# Fitting an antibody to the surface of ThiS

The site considered here, on the bacterial thiamine biosynthesis protein ThiS, posed a problem of mixed chemistry. Hydrophobic side chains lay among acidic and basic ones, and covering the former risked stripping water from the latter.

Target sequence: MVRINGQDCEKTGISVSDYLEQENYNVKHIVVEYNLEIIPKERYAQTILKDGDEVEIVSFMGGGSK

Starting antibody Fv: VH: QVQLVQSGAEVKKPGASVKVSCKASGYNIAELVLNWVRQATGQGLEWMGWMDPGEGVAGYAQKFQGRVTMTRNTSISTAYMELSSLRSEDTAVYYCARFQNLPEDEENDDGYVWGQGTTVTVSS VL: QSVLTQPPSVSAAPGQKVTISCSGSSSNIGASYVYWYQQLPGTAPKLLIYSNNKRASGIPDRFSGSKSGTSATLGITGLQTGDEADYYCGTKDRKQIGAVVFGGGTKLTVL

This is the structural model for those sequences.
């Protein structure tokens, strides 16, 4: 099981990118914390969800872009 | 080896802005969040914020909200921190730093690196 | 005031040992990994300990870290005069995503 936003899910084996697409997140307005560390968008496709992983996906207002 | 190399020292007047650059080598800067920290002379470390280089999203410490902007240009592997409305209390050494490795790199510590620091002096 | 509490200074003779405490809360040390940094005068901080108790590359085994509850400890044995520095603990603060908090720093004097 993977815990995502406090909920246990049967999502092992897919990437963070796959999960975000599956759940219709707009990646431009989110931040992903994977096992207590923020991961940038460039790492979403290669971050594979494993049993015992903990993920927080939070909408975040960009303060420094542009 | 991962390295963060910052721009040179700055002298500014109160009310001005300063923009410090941080050039990364040894990794793709889009892969990890960069942090900015400052340290006034004889004082402790003060976190200013983080920036995700992929989308240019940043989170700022409340103290600096409204005065700080963190940006990047990934094509030249460079991050920037701009602090506006400078006052004498902003005199400090400003650092860029990485505070994490990715999970696949957790047995390797070369991703916990600080830039050499940029001294910013604000005086009238 | 720093979010994490460290003693302002500690001292001991060469060859002795010291511990440096770092006190926080459930939202920072209690929820996140602790890092320790050494800062020699005029230089950038240098990583000593990451992930609570792992030594950074090139750091001798006389440096150690531990964490219990909402507190962390840096241990230094076999003190040398070259260990005189400021030492900072740091961690994530779960009250704001990505936020980092530091201790106020501890000046180590080797007498």
């Amino acid at each position: 099981m993977v815990r995502i936003n406090g909920q246990d899910c049967e999502k092992t084996g897919i990437s963070v990118s796959d999960y975000l697409e599956q759940e219709n997140y707009n990646v431009k307005h989110i931040v992903v914390e994977y096992n207590l560390e923020i991961i940038p968008k460039e790492r979403y496709a290669q971050t594979i969800l494993k049993d015992g992983d903990e993920v927080e996906i939070v909408s975040f207002m960009g303060g420094g872009s542009k | 080896q991962v390295q963060l190399v910052q721009s040179g020292a700055e002298v500014k007047k109160p009310g001005a802005s300063v923009k410090v650059s941080c050039k990364a080598s040894g990794y793709n800067i889009a892969e990890l969040v960069l942090n900015w920290v400052r340290q006034a002379t004889g004082q402790g470390l003060e976190w200013m914020g983080w920036m995700d280089p992929g989308e240019g999203v940043a989170g700022y410490a409340q103290k600096f909200q409204g005065r700080v902007t963190m940006t990047r240009n990934t094509s030249i592997s460079t991050a920037y921190m701009e602090l506006s409305s400078l006052r004498s209390e902003d005199t400090a050494v400003y650092y860029c730093a990485r505070f994490q490795n990715l999970p696949e790199d957790e047995e390797n510590d070369d991703g916990y690196v600080w830039g050499q620091g940029t001294t910013v002096t604000v005086s009238s | 005031q720093s979010v994490l509490t460290q003693p302002p200074s500690v001292s001991a003779a060469p060859g002795q040992k010291v511990t440096i405490s770092c006190s926080g809360s459930s939202s920072n040390i209690g929820a996140s990994y602790v890092y320790w940094y050494q800062q020699l005068p005029g230089t950038a901080p240098k990583l000593l300990i990451y992930s609570n108790n792992k030594r950074a590359s090139g750091i001798p085994d006389r440096f150690s870290g531990s964490k219990s509850g909402t507190s962390a400890t840096l241990g230094i044995t076999g003190l040398q005069t070259g260990d005189e520095a400021d030492y900072y603990c740091g961690t994530k603060d779960r009250k704001q995503i990505g936020a980092v908090v530091f201790g106020g720093g501890t000046k180590l004097t080797v007498l």

All structures and binding outcomes below were computed, and none came from an assay. Residues were numbered sequentially along each chain, and each candidate was made from the best design so far, called the parent sequence.

## 1. Heavy positions 52 and 101

The first candidate carried leucine in place of heavy Asp52 and glutamate in place of heavy Asn101. The starting antibody could not be placed reliably on ThiS, so the old contacts were unknown. With these mutations, predicted affinity rose, and the candidate became the parent sequence.

Heavy Leu52 grazed target Ile38, and heavy Glu101 grazed target Glu37. Removing a charge beside isoleucine plausibly helped, but the two effects were not separated.

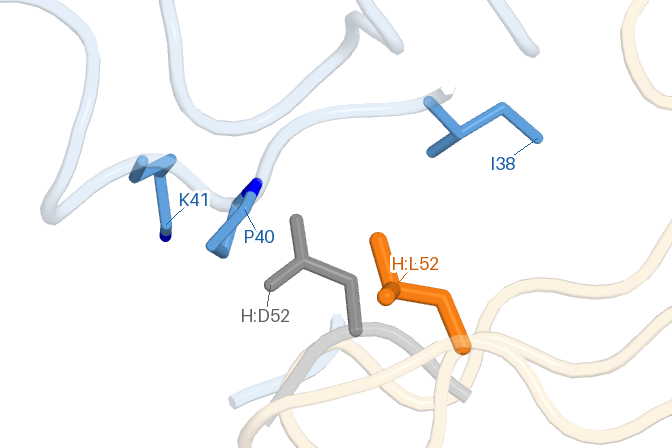
Leucine (orange) in place of heavy Asp52 (gray), with target Ile38, Pro40 and Lys41 (blue). These views use one predicted model apiece and draw its polar contacts as dashes; the text goes by what most predictions agree on, which may be fewer bonds.

## 2. Heavy position 56

Threonine went in place of heavy Gly56, which had no consistent target contact. The change was predicted to hurt binding severely, and no dependable complex emerged. Glycine allows backbone angles that branched threonine resists, so the CDR-H2 loop may have needed that freedom.

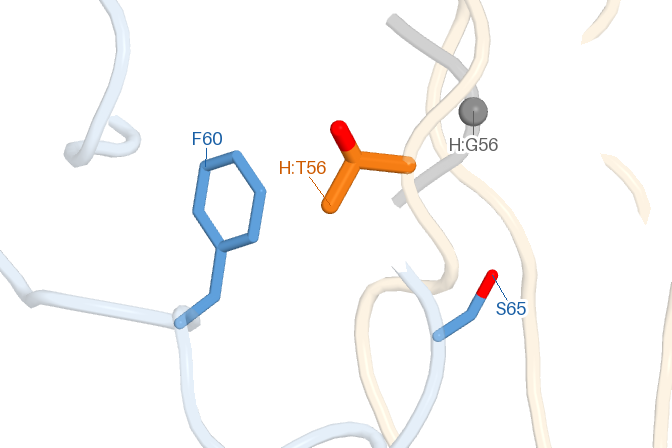
Threonine in place of heavy Gly56, with target Phe60 and Ser65.

## 3. Heavy positions 50 and 56

Arginine in place of heavy Gly56 accompanied tyrosine in place of heavy Trp50, whose ring rested on target Val31 and Ile38. This variant of the parent sequence was modelled as a much weaker binder and could not be placed reliably. A smaller ring may have covered the hydrophobic pair poorly, although losing the glycine might have been enough.

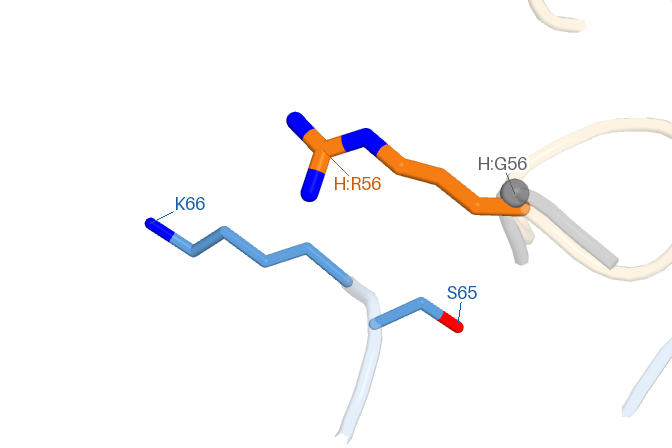
Arginine in place of heavy Gly56, overlaid on the parent's pose, with target Ser65 and Lys66.

## 4. Heavy position 52 and light position 97

Aspartate returned in place of heavy Leu52, which grazed target Ile38. Leucine also went in place of light Ile97, which lay against target Val31, Glu33, Ile38 and Val58. With this pair, computed affinity fell sharply, leaving no credible binding geometry. Restoring a carboxylate beside a hydrophobic surface was a plausible cause, though not an isolated one.

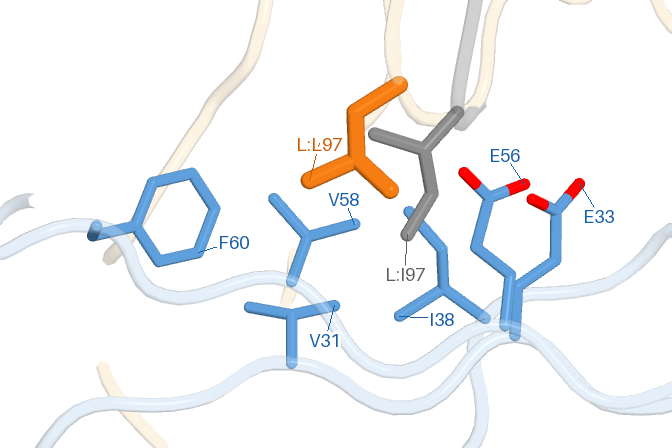
Leucine in place of light Ile97, with target Val31, Glu33, Ile38, Glu56, Val58 and Phe60.

## 5. Light position 92

Histidine went in place of light Lys92, which formed a salt bridge with target Glu37. The change helped predicted binding and was carried forward.

Light His92 lay against both target Leu36 and Glu37. The antibody also shifted, bringing heavy Glu31, Val33 and Leu52 onto target Glu42, Pro40 and Val31, respectively. Exposed salt bridges often contribute little because water competes for both charges, so the broader packing probably outweighed the lost pair.

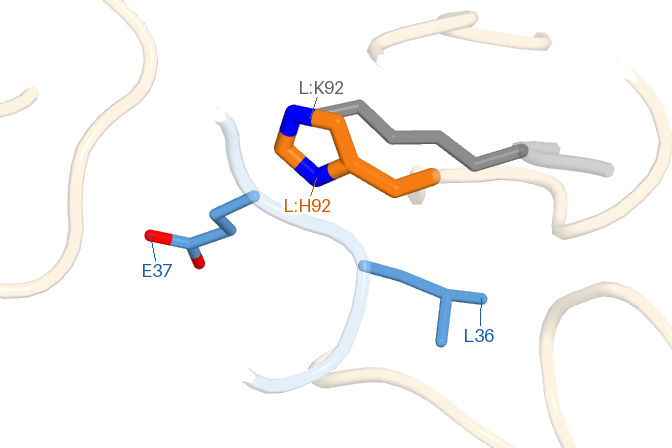
Histidine in place of light Lys92, with target Leu36 and Glu37.

## 6. Heavy positions 33 and 57

This candidate had methionine in place of heavy Val33, which contacted target Ile38, Ile39 and Pro40, and leucine in place of heavy Val57, which met target Phe60. It was predicted to be a far weaker binder than the parent sequence.

Heavy Met33 retained only target Ile38, while heavy Leu57 stayed on target Phe60. The antibody moved, with heavy Trp50 trading target Val31 for Phe60, and heavy Glu31 and Leu52 leaving target Glu42 and Val31. The longer side chains may have pried apart a close fit.

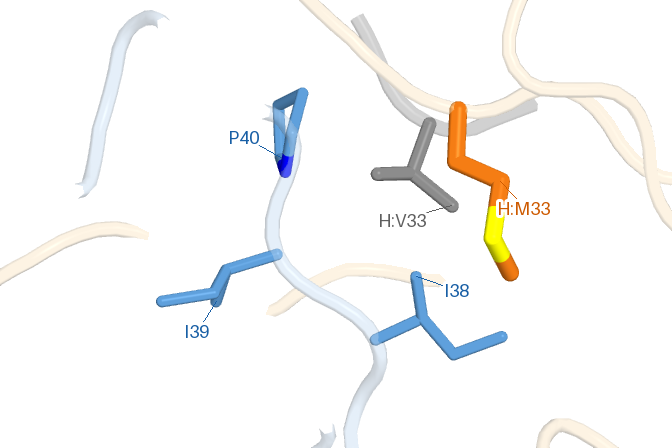
Methionine in place of heavy Val33, with target Ile38, Ile39 and Pro40.

## 7. Light position 97

Leucine was tried alone in place of light Ile97, which now contacted target Glu33, Ile38 and Val58. With this mutation, predicted affinity stayed about where it was, and the parent sequence kept isoleucine.

Leucine preserved those contacts and added target Val31. Either isomer seemed to fit, which pointed toward heavy Asp52 as the problem in candidate 4, although the parent sequence had since changed.

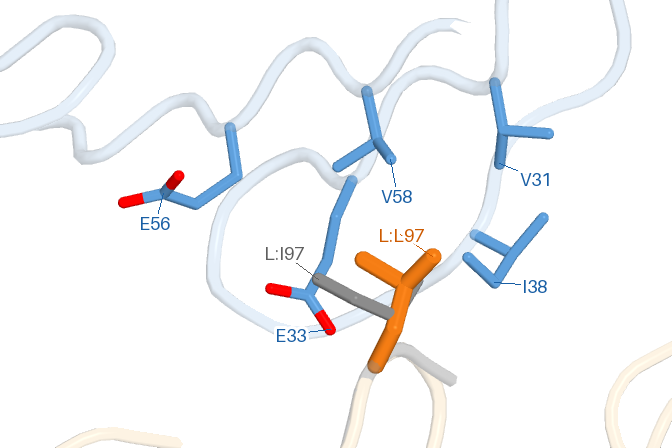
Leucine in place of light Ile97, with target Val31, Glu33, Ile38, Glu56 and Val58.

## 8. Light position 32

Tyrosine went in place of light Ser32, which sat against target Leu36. The change hurt modelled binding badly, and the antibody's placement became uncertain. A space suited to serine probably could not hold an aromatic ring.

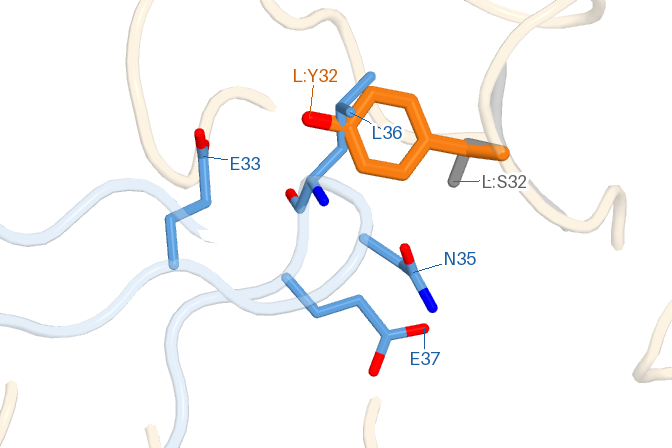
Tyrosine in place of light Ser32, overlaid on the parent's pose, with target Glu33, Asn35, Leu36 and Glu37.

## 9. Heavy position 102 and light position 92

Proline went in place of heavy Leu102, which brushed target Arg43, and lysine in place of light His92, which covered target Leu36 and Glu37. This variant was a weaker predicted binder than the parent sequence.

The proline made no lasting contact. Light Lys92 regained its salt bridge to target Glu37, and heavy Glu55 formed another with target Lys41, but the antibody shifted and lost the heavy-chain packing gained in candidate 5. That reversal suggested that lysine was responsible.

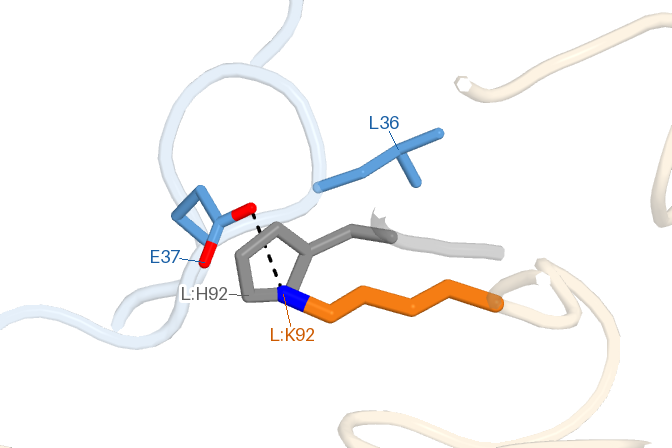
Lysine in place of light His92, with target Leu36 and Glu37.

## 10. Heavy positions 32 and 55

Isoleucine went in place of both heavy Leu32, which grazed target Pro40, and heavy Glu55, which lay against target Lys41 and hydrogen-bonded to its backbone. With these mutations, expected affinity fell.

Heavy Ile32 brushed target Pro40 and Arg43, and heavy Ile55 met target Phe60. Heavy Val33 and Glu101 lost their packing against target Pro40 and Glu37. The hydrophobic contact may not have repaid these losses and the missing hydrogen bond.

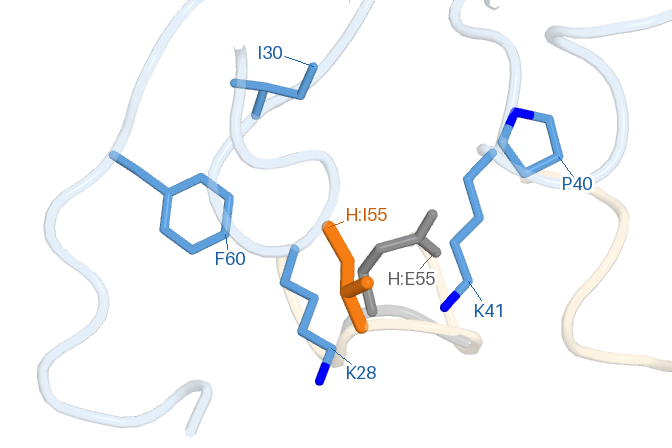
Isoleucine in place of heavy Glu55, with target Lys28, Ile30, Pro40, Lys41 and Phe60.

## 11. Heavy positions 53 and 102

This candidate carried valine in place of heavy Pro53, which had no regular target contact, and proline in place of heavy Leu102, which brushed target Arg43. It was modelled as a stronger binder and became the parent sequence.

The new residues touched the target no more than the old ones had. Elsewhere, heavy Glu55 gained a salt bridge to target Lys41, light Ser32 hydrogen-bonded to the backbone of target Asn35, and heavy Glu101 escaped the like charge of target Glu37. Heavy Leu52, however, left target Val31 and Ile38. The benefit was probably indirect, through loop shape, and could not be assigned to either mutation.

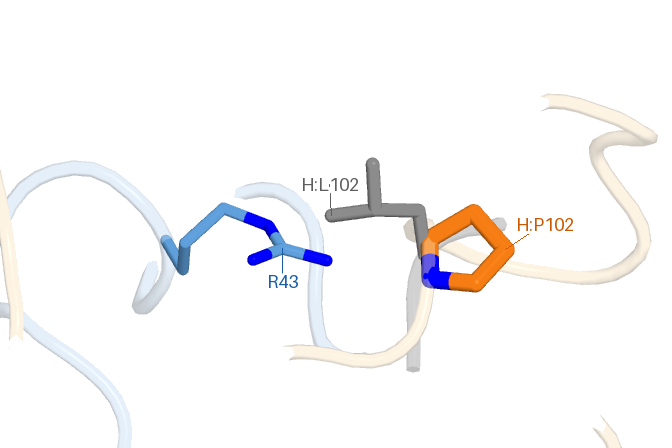
Proline in place of heavy Leu102, with target Arg43.

## 12. Heavy position 103 and light position 92

Tyrosine went in place of heavy Pro103, which rested on target Arg43 and Gln46, and methionine in place of light His92, which covered target Leu36 and Glu37. The double change greatly hurt predicted binding.

Both replacements kept their partners. Light Tyr35 gained a hydrogen bond to target Glu37, while light Ala31 left target Leu36 and light Ser32 lost its bond to target Asn35. These modest differences did not explain so large a decline.

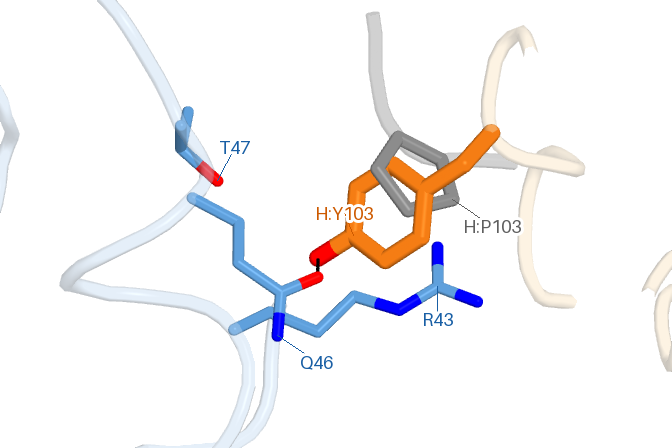
Tyrosine in place of heavy Pro103, with target Arg43, Gln46 and Thr47.

## 13. Heavy position 100 and light position 27

Tyrosine stood in place of heavy Gln100, which lay against target Arg43, and proline in place of light Ser27, which grazed target Leu36. With this pair, computed affinity fell.

The tyrosine added a hydrogen bond to target Arg43, and the proline still grazed target Leu36. Light Ala31 and Ser32 lost the same contacts as in candidate 12. Proline may have distorted CDR-L1, or tyrosine may have crowded the interface.

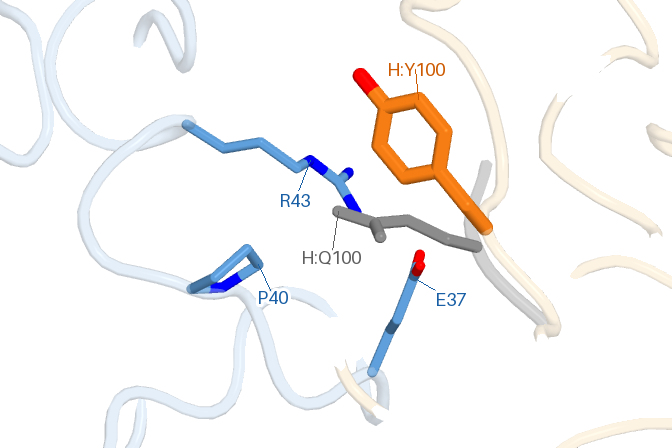
Tyrosine in place of heavy Gln100, with target Glu37, Pro40 and Arg43.

## 14. Heavy positions 100 and 103

Tryptophan in place of heavy Gln100 accompanied aspartate in place of heavy Pro103. Both old residues contacted target Arg43, and the proline also met target Gln46. This variant was expected to be a much weaker binder than the parent sequence.

Tryptophan reached target Pro40 and Arg43, but aspartate only brushed target Gln46 and formed no salt bridge. Heavy Glu101 lost its backbone hydrogen bond to target Arg43, and the same light Ala31 and Ser32 contacts disappeared. Added bulk and lost rigidity may have reshaped CDR-H3.

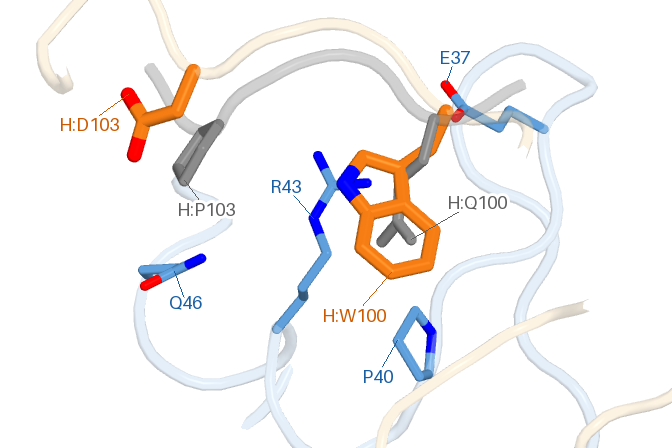
Tryptophan in place of heavy Gln100 and aspartate in place of heavy Pro103, with target Glu37, Pro40, Arg43 and Gln46.

## 15. Light position 31

Aspartate went in place of light Ala31, which touched target Leu36. The change was roughly neutral for predicted binding and was not kept.

Light Asp31 sat near the like charge of target Glu54, and light Ser32 lost its bond to target Asn35. Water may have screened the repulsion. This tolerance suggested that the light-chain losses in candidates 12 to 14 did not alone explain those declines.

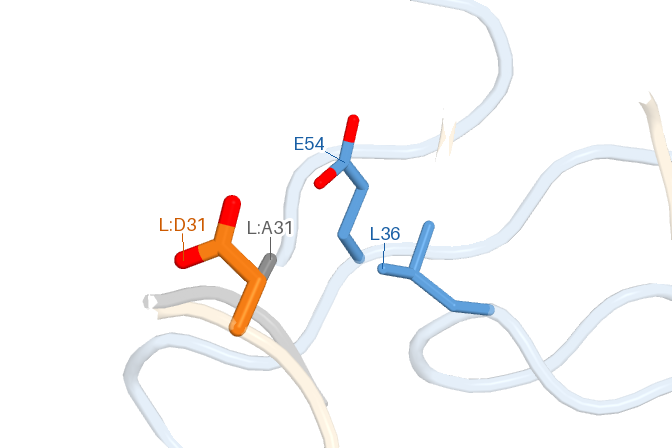
Aspartate in place of light Ala31, with target Leu36 and Glu54.

## 16. Light position 98

Arginine went in place of light Gly98, which made a backbone hydrogen bond to target Glu33. With this mutation, predicted affinity fell steeply, and no reliable complex remained. Despite the acidic neighbours, the close backbone approach probably left no room for arginine.

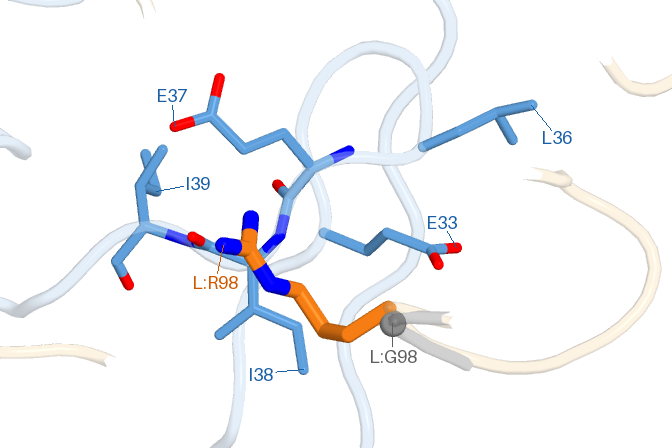
Arginine in place of light Gly98, overlaid on the parent's pose, with target Glu33, Leu36, Glu37, Ile38 and Ile39.

## What the predictions favored

Candidate 11 was the best overall: VH: QVQLVQSGAEVKKPGASVKVSCKASGYNIAELVLNWVRQATGQGLEWMGWMLVGEGVAGYAQKFQGRVTMTRNTSISTAYMELSSLRSEDTAVYYCARFQEPPEDEENDDGYVWGQGTTVTVSS VL: QSVLTQPPSVSAAPGQKVTISCSGSSSNIGASYVYWYQQLPGTAPKLLIYSNNKRASGIPDRFSGSKSGTSATLGITGLQTGDEADYYCGTHDRKQIGAVVFGGGTKLTVL

It carried heavy Leu52, Val53, Glu101 and Pro102, together with light His92. Its predicted binding was far better than at the start, although confidence in the interface was only moderate.

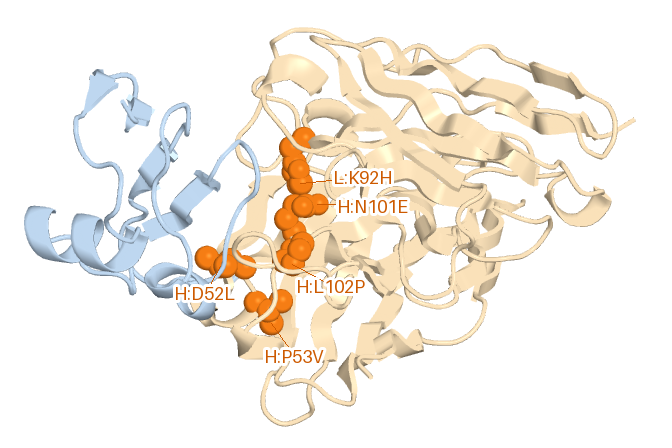
The final complex, with ThiS pale blue, the antibody pale orange and side chains changed from the start as orange spheres.

The predictions favored hydrophobic cover for target Val31, Ile38, Pro40, Val58 and Phe60. Heavy Val33, Trp50, Leu52 and Val57 supplied it, along with isoleucine or leucine at light position 97. Beside target Leu36, they favored a small residue at light position 32 and histidine over lysine at light position 92.

Polar contacts completed the modelled interface. Heavy Glu55 paired with target Lys41 and light Arg94 with target Glu54, while backbone hydrogen bonds joined light Gly98 to target Glu33 and heavy Glu101 to target Glu37 and Arg43. Heavy Gln100 and Pro103 also rested against that arginine.

The clearest changes to avoid were threonine at heavy Gly56 and bulky side chains at light Ser32 or Gly98. Larger residues at heavy positions 33, 57, 100 and 103, and aspartate at heavy position 52, were also disfavored, though only in paired mutations. Overall, the predictions favored a close fit over added bulk.